# Side-chain replacements in a minibinder against a PTS EIIA domain

The target is a PTS EIIA type-1 domain-containing protein from Lactiplantibacillus, and the binder is a three-helix protein of 66 residues.

Target sequence: MGLFRRHHQFKLKAPVMGMPVDLASVATNEQVRLAIKPTNAEVHSPIHGEVVALNTRAIKLQDLEGHTYWVRLTQALAHATTTLFDWQVRVGDSVSPMTLLGTFDITAVRQAQQAVLVTQTTLTAQAPQREVMTGMVMQS

Starting binder sequence: SNLIDDMDNPETREKLRQIVQRMLARKTPEERERFKAAFAKEFDAAKKAGDEQGIAFYAIILEQID

Computed backbone of the complex, before any changes:
């Protein structure tokens, strides 16, 4: 079987500015597509699509072909019940690489030496497909 | 969504039309308005940048709304 073939890989845009991290160094049971140590506090969409779920630690996006992705940190901060992301979008919103999804505490993330991940698997604690408002600063 | 890199291919353009039509069929009117606003912003940016693949990509998407 010839393995050289033309196929369209789903190319993801970096959701944050920063330095790429070697994916082999990221310990997770999810498929990691991107890992970046951020240099600023803004998160943009890695895809064209829509927001399908969000919570205090992550946002789930679906691209135009139905593939789903999470944007989250490399590790949950120990005892991370606090809001890490201030999301500025809501479930049902259409997104593109120019869309600011939200911001995060860049100082805390850099001190903890975390990276922002884009993964293709569901977080083990399932987020509902509806509004997720726990830990968000703004609630309307 | 690497479709944007292959806009010279008529099969890719037709695939994109069908994907967007199916996506729009699942959206409420409010969601369609937000969809239109988001992609119009991208289209304007692609035009300003001279991004020919982006221009073609976003034009096709927006055509499905009209």

The site on the target consists mostly of loops, with E50, H67 and T99 contributed by strands. It includes a continuous stretch from G92 to T99, along with H48 and L64, and mixes nonpolar side chains such as L64, V95 and M98 with charged ones such as E50, E65, R90 and D93.

All structures and outcomes described here are model predictions, and none comes from an experiment. Each variant is compared with the working design, the best sequence up to that point. At first this is the starting binder, which has no reliably predicted position on the target.

## 1. K to E at position 27

Replacing K with E at binder position 27 decreases predicted affinity. The change reverses a charge in the loop between helices 1 and 2. Neither version docks with confidence, so contacts cannot explain the result, and K27 stays.

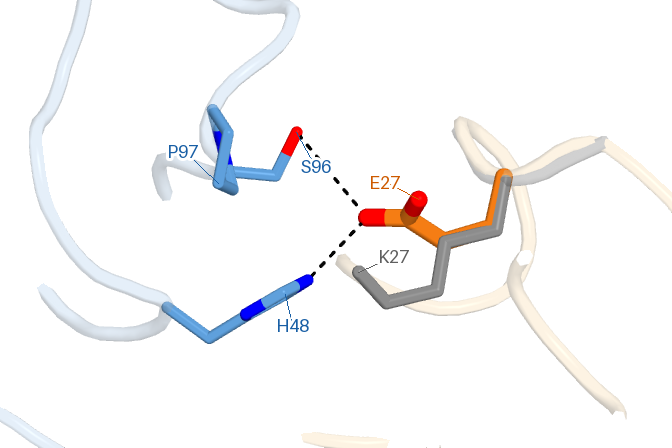
K to E at position 27, with the old binder laid onto the new pose, the old side chain in gray, the new one in orange and target residues H48, S96 and P97 in blue. Each close-up shows one of several predicted models, with close polar atoms joined by dashes; the text follows the consensus of the predictions, so the two can differ.

## 2. E to T at position 31

The variant with E to T at position 31 is predicted to bind more weakly. Threonine removes a negative charge from helix 2, and its branching near the backbone generally suits helices poorly. That is one possible cost, although the binding geometry remains unresolved.

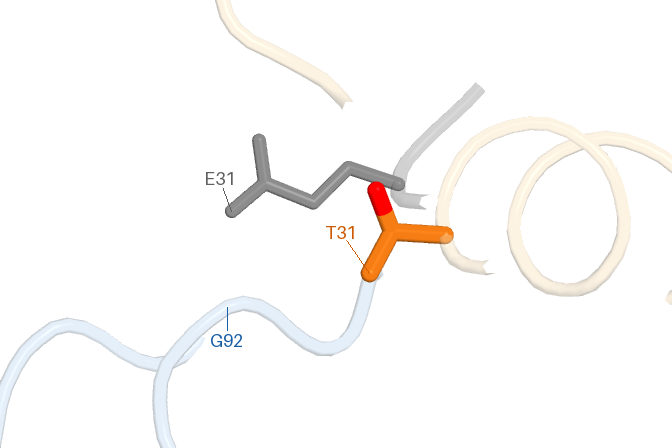
E to T at position 31, shown with target residue G92.

## 3. L to F at position 16

With L to F at position 16, predicted affinity falls. This helix 1 side chain stays hydrophobic but becomes larger and aromatic. There is no dependable model of either complex to show what the extra bulk does.

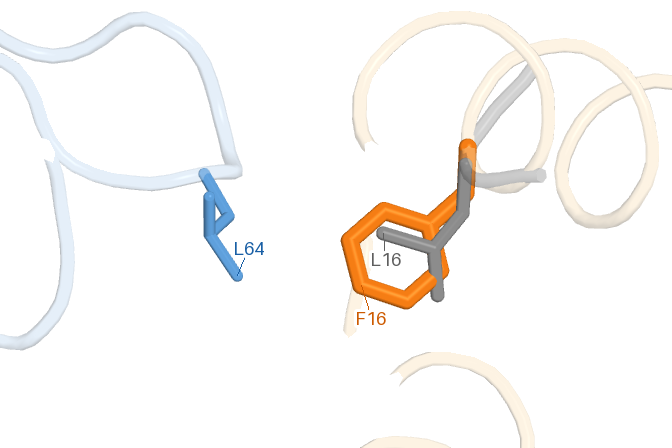
L to F at position 16, with the old binder laid onto the new pose and target residue L64 drawn.

## 4. F to M at position 57

Changing F to M at position 57 weakens predicted binding. A flat ring on helix 3 gives way to a flexible nonpolar chain. The binder's placement is uncertain before and after, so the loss cannot be traced to a contact.

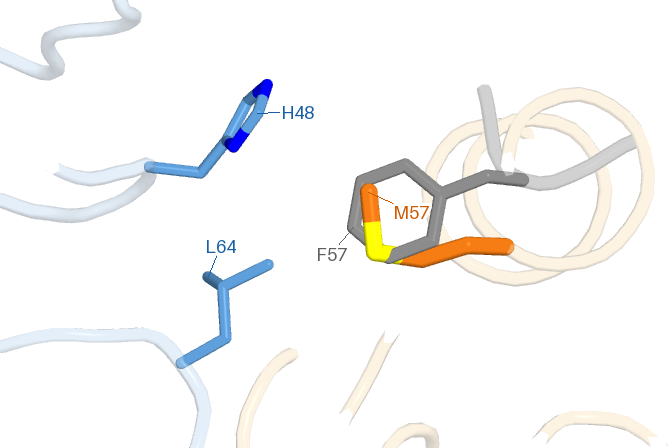
F to M at position 57, shown with target residues H48 and L64.

## 5. F to D at position 39

Predicted affinity decreases when F is replaced with D at position 39. Helix 2 trades a large hydrophobic group for a small charged one that is costly to bury, though no reliable contacts are available to test that explanation. The starting binder remains the working design.

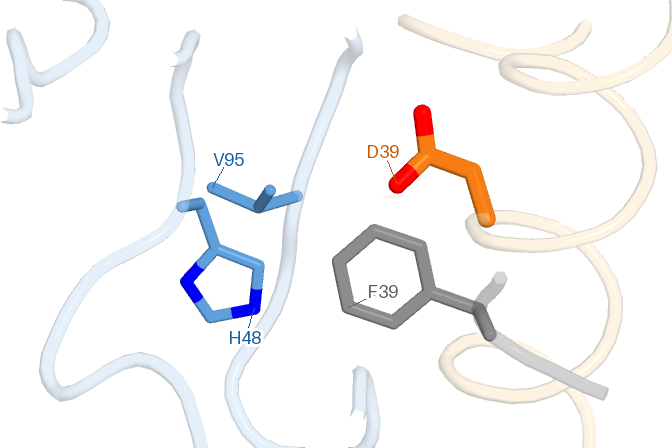
F to D at position 39, shown with target residues H48 and V95.

## 6. A to V at position 38

The variant with A to V at position 38 is predicted to bind far more tightly. The binder now takes a well-defined position, with V38 on helix 2 resting against target residues S94, V95 and S96. Valine has two more carbons than alanine, and they plausibly fill space against this loop that a single methyl group cannot reach. This variant becomes the working design.

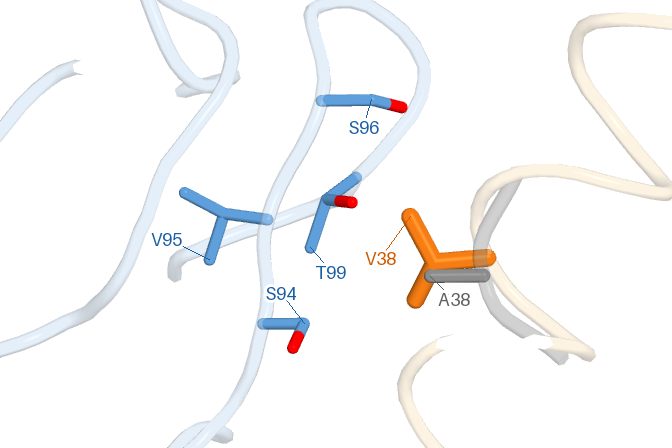
A to V at position 38, shown with target residues S94, V95, S96 and T99.

## 7. E to Q at position 31

Replacing E with Q at position 31 increases predicted affinity. E31 has no persistent contact with the target, and Q31 only grazes target G92. The larger changes lie elsewhere: binder R34 now lies against target D93 and forms a hydrogen bond to the backbone of S94, while binder M23 loses contact with target E50.

Positions 31 and 34 are about one helical turn apart, so removing the negative charge may free R34 to engage the target. Threonine also removes that charge yet lowers predicted affinity, perhaps because it suits a helix less well or because that variant lacks V38. The working design now carries both V38 and Q31.

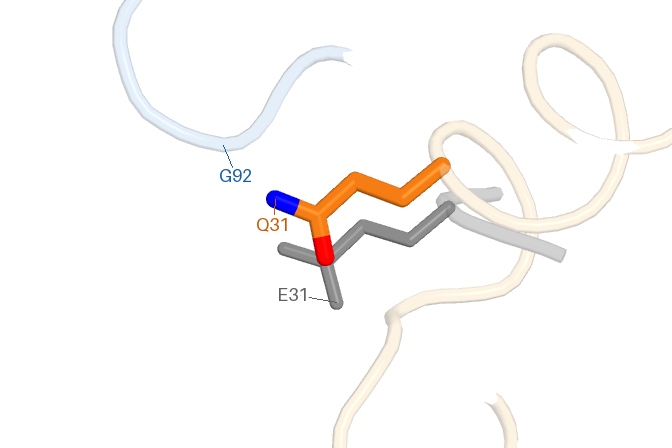
E to Q at position 31, shown with target residue G92.

## 8. F to P at position 39

With F to P at position 39, predicted affinity drops sharply. F39 sits against target H48, whereas proline only brushes S94. Binder R34 loses its packing with target D93 and its hydrogen bond to S94, and moves against the similarly charged target R90. Binder E42 also loses a hydrogen bond to the backbone of target M98, although M23 regains contact with target E50.

Proline cannot donate a backbone hydrogen bond, so it probably distorts helix 2 in addition to removing the ring. F39 is retained.

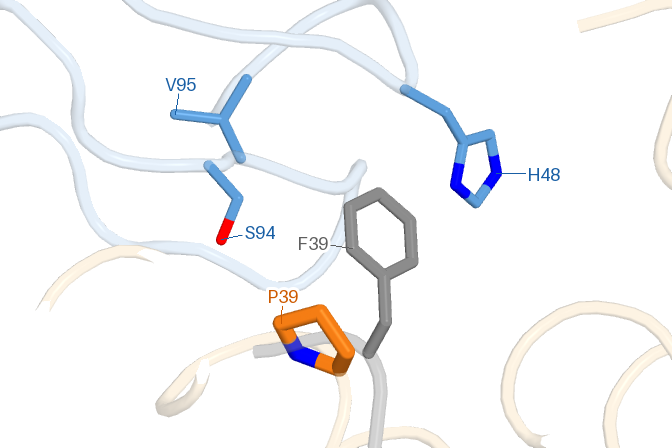
F to P at position 39, shown with target residues H48, S94 and V95.

## 9. E to Q at position 42

Changing E to Q at position 42 leaves predicted affinity about the same. From helix 2, both side chains form a hydrogen bond to target S96 and lie against S96 and M98. Glutamine lacks the charge and the additional bond to the M98 backbone, which suggests that neither is essential. The working design keeps E42.

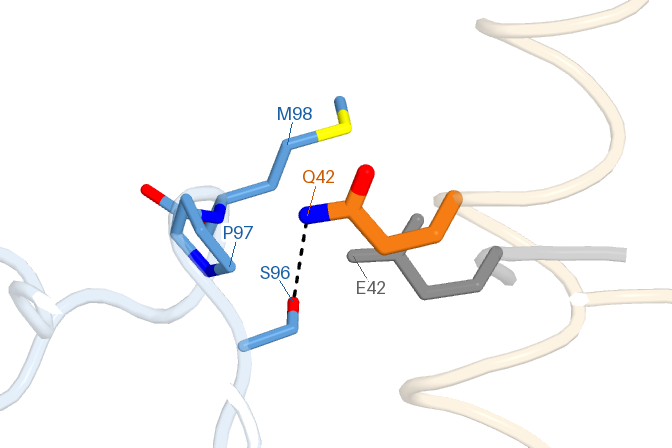
E to Q at position 42, shown with target residues S96, P97 and M98.

## 10. E to L at position 42

The variant with E to L at position 42 is predicted to bind far more weakly. It no longer has a dependable placement on the target. Leucine offers nonpolar surface, but its side chain cannot form hydrogen bonds. Taken with the glutamine variant, this points to the bond with target S96 as the likely requirement, and E42 stays.

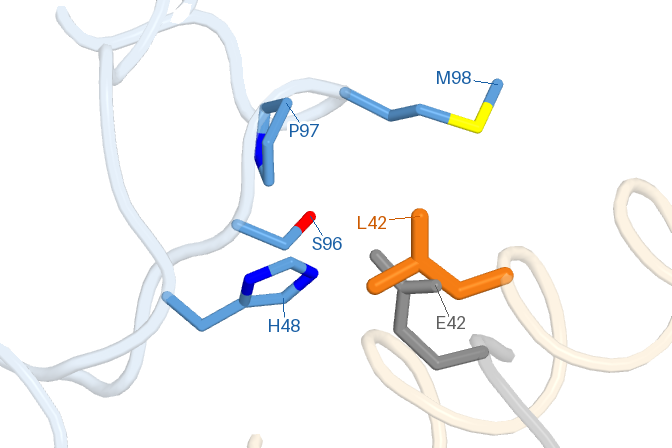
E to L at position 42, shown with target residues H48, S96, P97 and M98.

## 11. F to R at position 39

Replacing F with R at position 39 lowers predicted affinity. In place of the ring contact with target H48, arginine forms hydrogen bonds to the backbones of G49 and V95, makes a salt bridge with E50 and touches L64.

The binder also shifts. The backbones of its L3 and I4 gain hydrogen bonds to target E65, and its M23 meets target E50. Meanwhile, binder N2 leaves target K11, binder I19 leaves target L64, and the salt bridge from binder K15 to target E65 breaks. The new polar interactions apparently do not repay these losses, so F39 is kept.

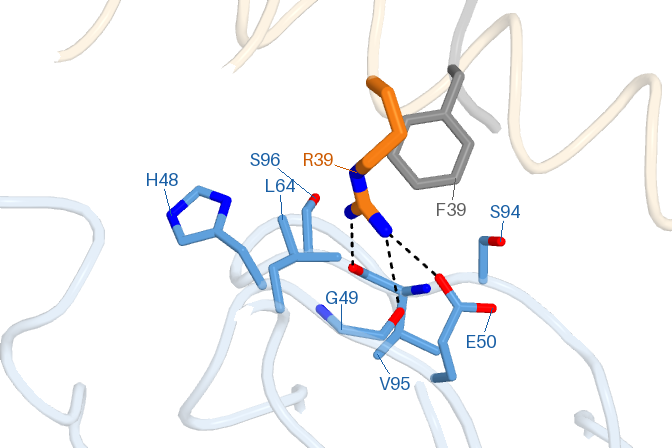
F to R at position 39, shown with target residues H48, G49, E50, L64, S94, V95 and S96.

## 12. E to K at position 30

Predicted affinity is essentially unchanged by E to K at position 30. E30, near the start of helix 2, forms a salt bridge with target R90, while lysine makes no lasting contact. Salt bridges exposed to water often contribute little, which may be the case here. The replacement is not carried forward.

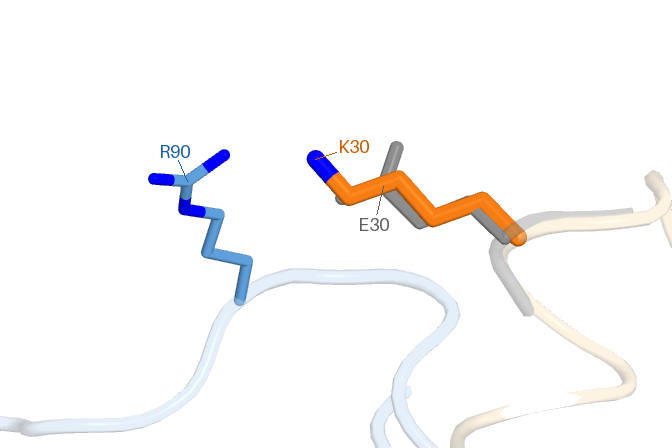
E to K at position 30, shown with target residue R90.

## 13. D to A at position 5

The variant with D to A at position 5 is predicted to bind about as tightly as the working design. This loop aspartate has only a glancing contact with target H7, and its loss with alanine appears to matter little. D5 remains.

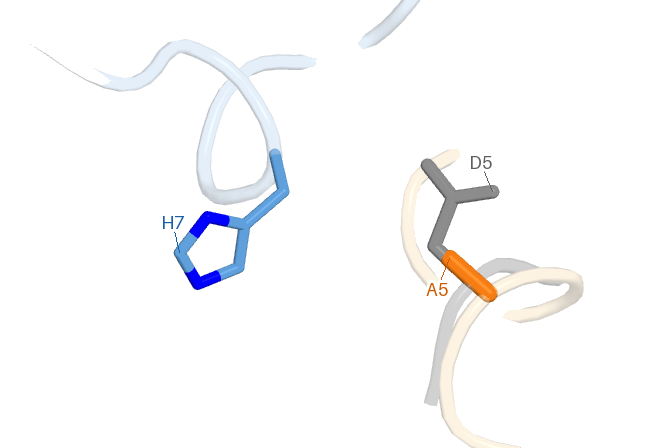
D to A at position 5, shown with target residue H7.

## 14. T to S at position 28

Changing T to S at position 28 has no appreciable effect on predicted affinity. Serine keeps the hydroxyl and drops a methyl group, and neither loop residue consistently reaches the target. The working design keeps T28.

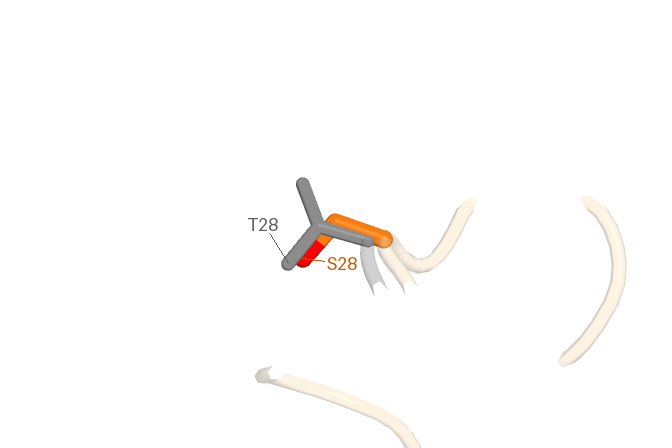
T to S at position 28, with no target residue near enough to be drawn.

## 15. F to D at position 35

With F to D at position 35, the binder is predicted to bind more weakly. F35 on helix 2 rests against target S94, and aspartate keeps that contact while adding hydrogen bonds to the serine's side chain and backbone. Binder F39 also reaches S94.

However, binder R34 loses its packing with target D93 and its bond to the S94 backbone, ending up near the positive charge of R90. Binder M23 also parts from target L64. The ring may therefore help to position its neighbors, and it is retained.

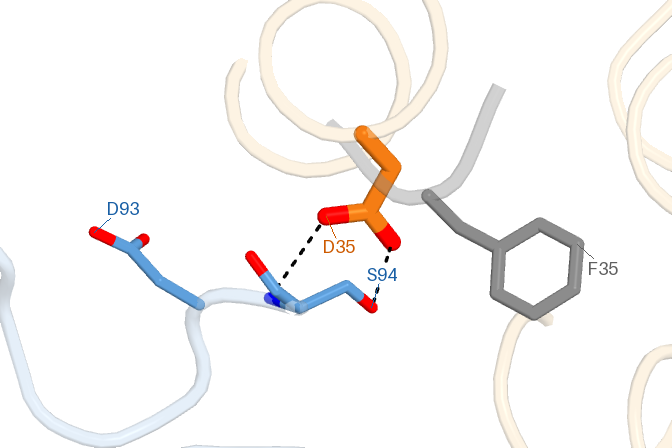
F to D at position 35, shown with target residues D93 and S94.

## 16. F to V at position 35

Replacing F with V at position 35 greatly decreases predicted affinity. Valine still touches target S94, as binder V38 now does. Yet R34 loses the same interactions with target D93 and S94, and binder F57 separates from target L64.

Both smaller residues disturb R34, suggesting that this position needs the ring's size and shape, and that hydrophobicity alone is insufficient. Aspartate may offset part of the loss through hydrogen bonds that valine cannot make. F35 stays.

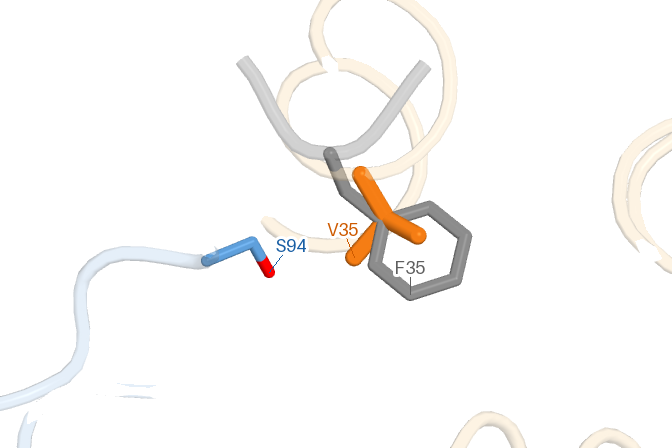
F to V at position 35, shown with target residue S94.

## The final design

The best design combines A to V at position 38 with E to Q at position 31. It has a confidently modelled interface and is predicted to bind far more tightly than the starting binder.

Final binder sequence: SNLIDDMDNPETREKLRQIVQRMLARKTPEQRERFKAVFAKEFDAAKKAGDEQGIAFYAIILEQID

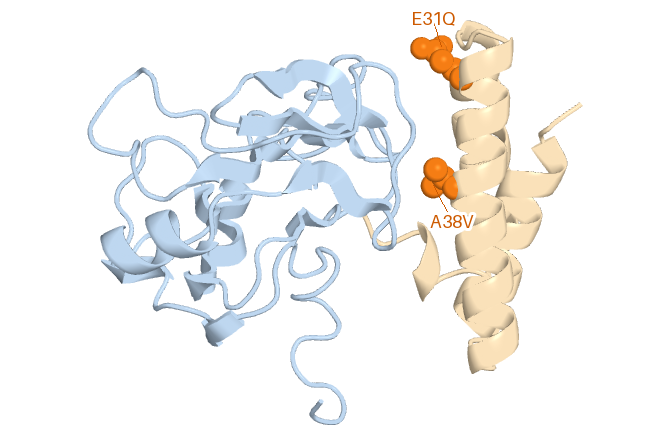
The whole final complex, with the target in pale blue, the binder in pale orange and the side chains that differ from the start as orange spheres.

## What the target wants from a binder

The predictions favor an intact helix 2 laid along target residues D93 to M98. They favor a compact hydrophobic valine over alanine at binder position 38, aromatic rings at 35 and 39 against target S94 and H48, and a hydrogen-bonding E or Q at 42 beside target S96. Neutral glutamine is preferred at 31, possibly because it lets binder R34 engage target D93 and S94.

Around this center, binder I19, M23 and F57 cover target L64, and binder F57 and Y58 meet target H48. Salt bridges join binder K15 to target E65, and binder R26 and K27 to target E50. These contacts suggest nonpolar or aromatic groups near L64 and H48 and positive charges near the glutamates, although their individual contributions are largely untested. Binder positions 5, 28 and 30 tolerate the replacements tried.

The predictions disfavor small side chains at 35, proline or charged residues at 39, and a purely nonpolar residue such as leucine at 42. They also disfavor gaining hydrogen bonds at the expense of the surrounding packing.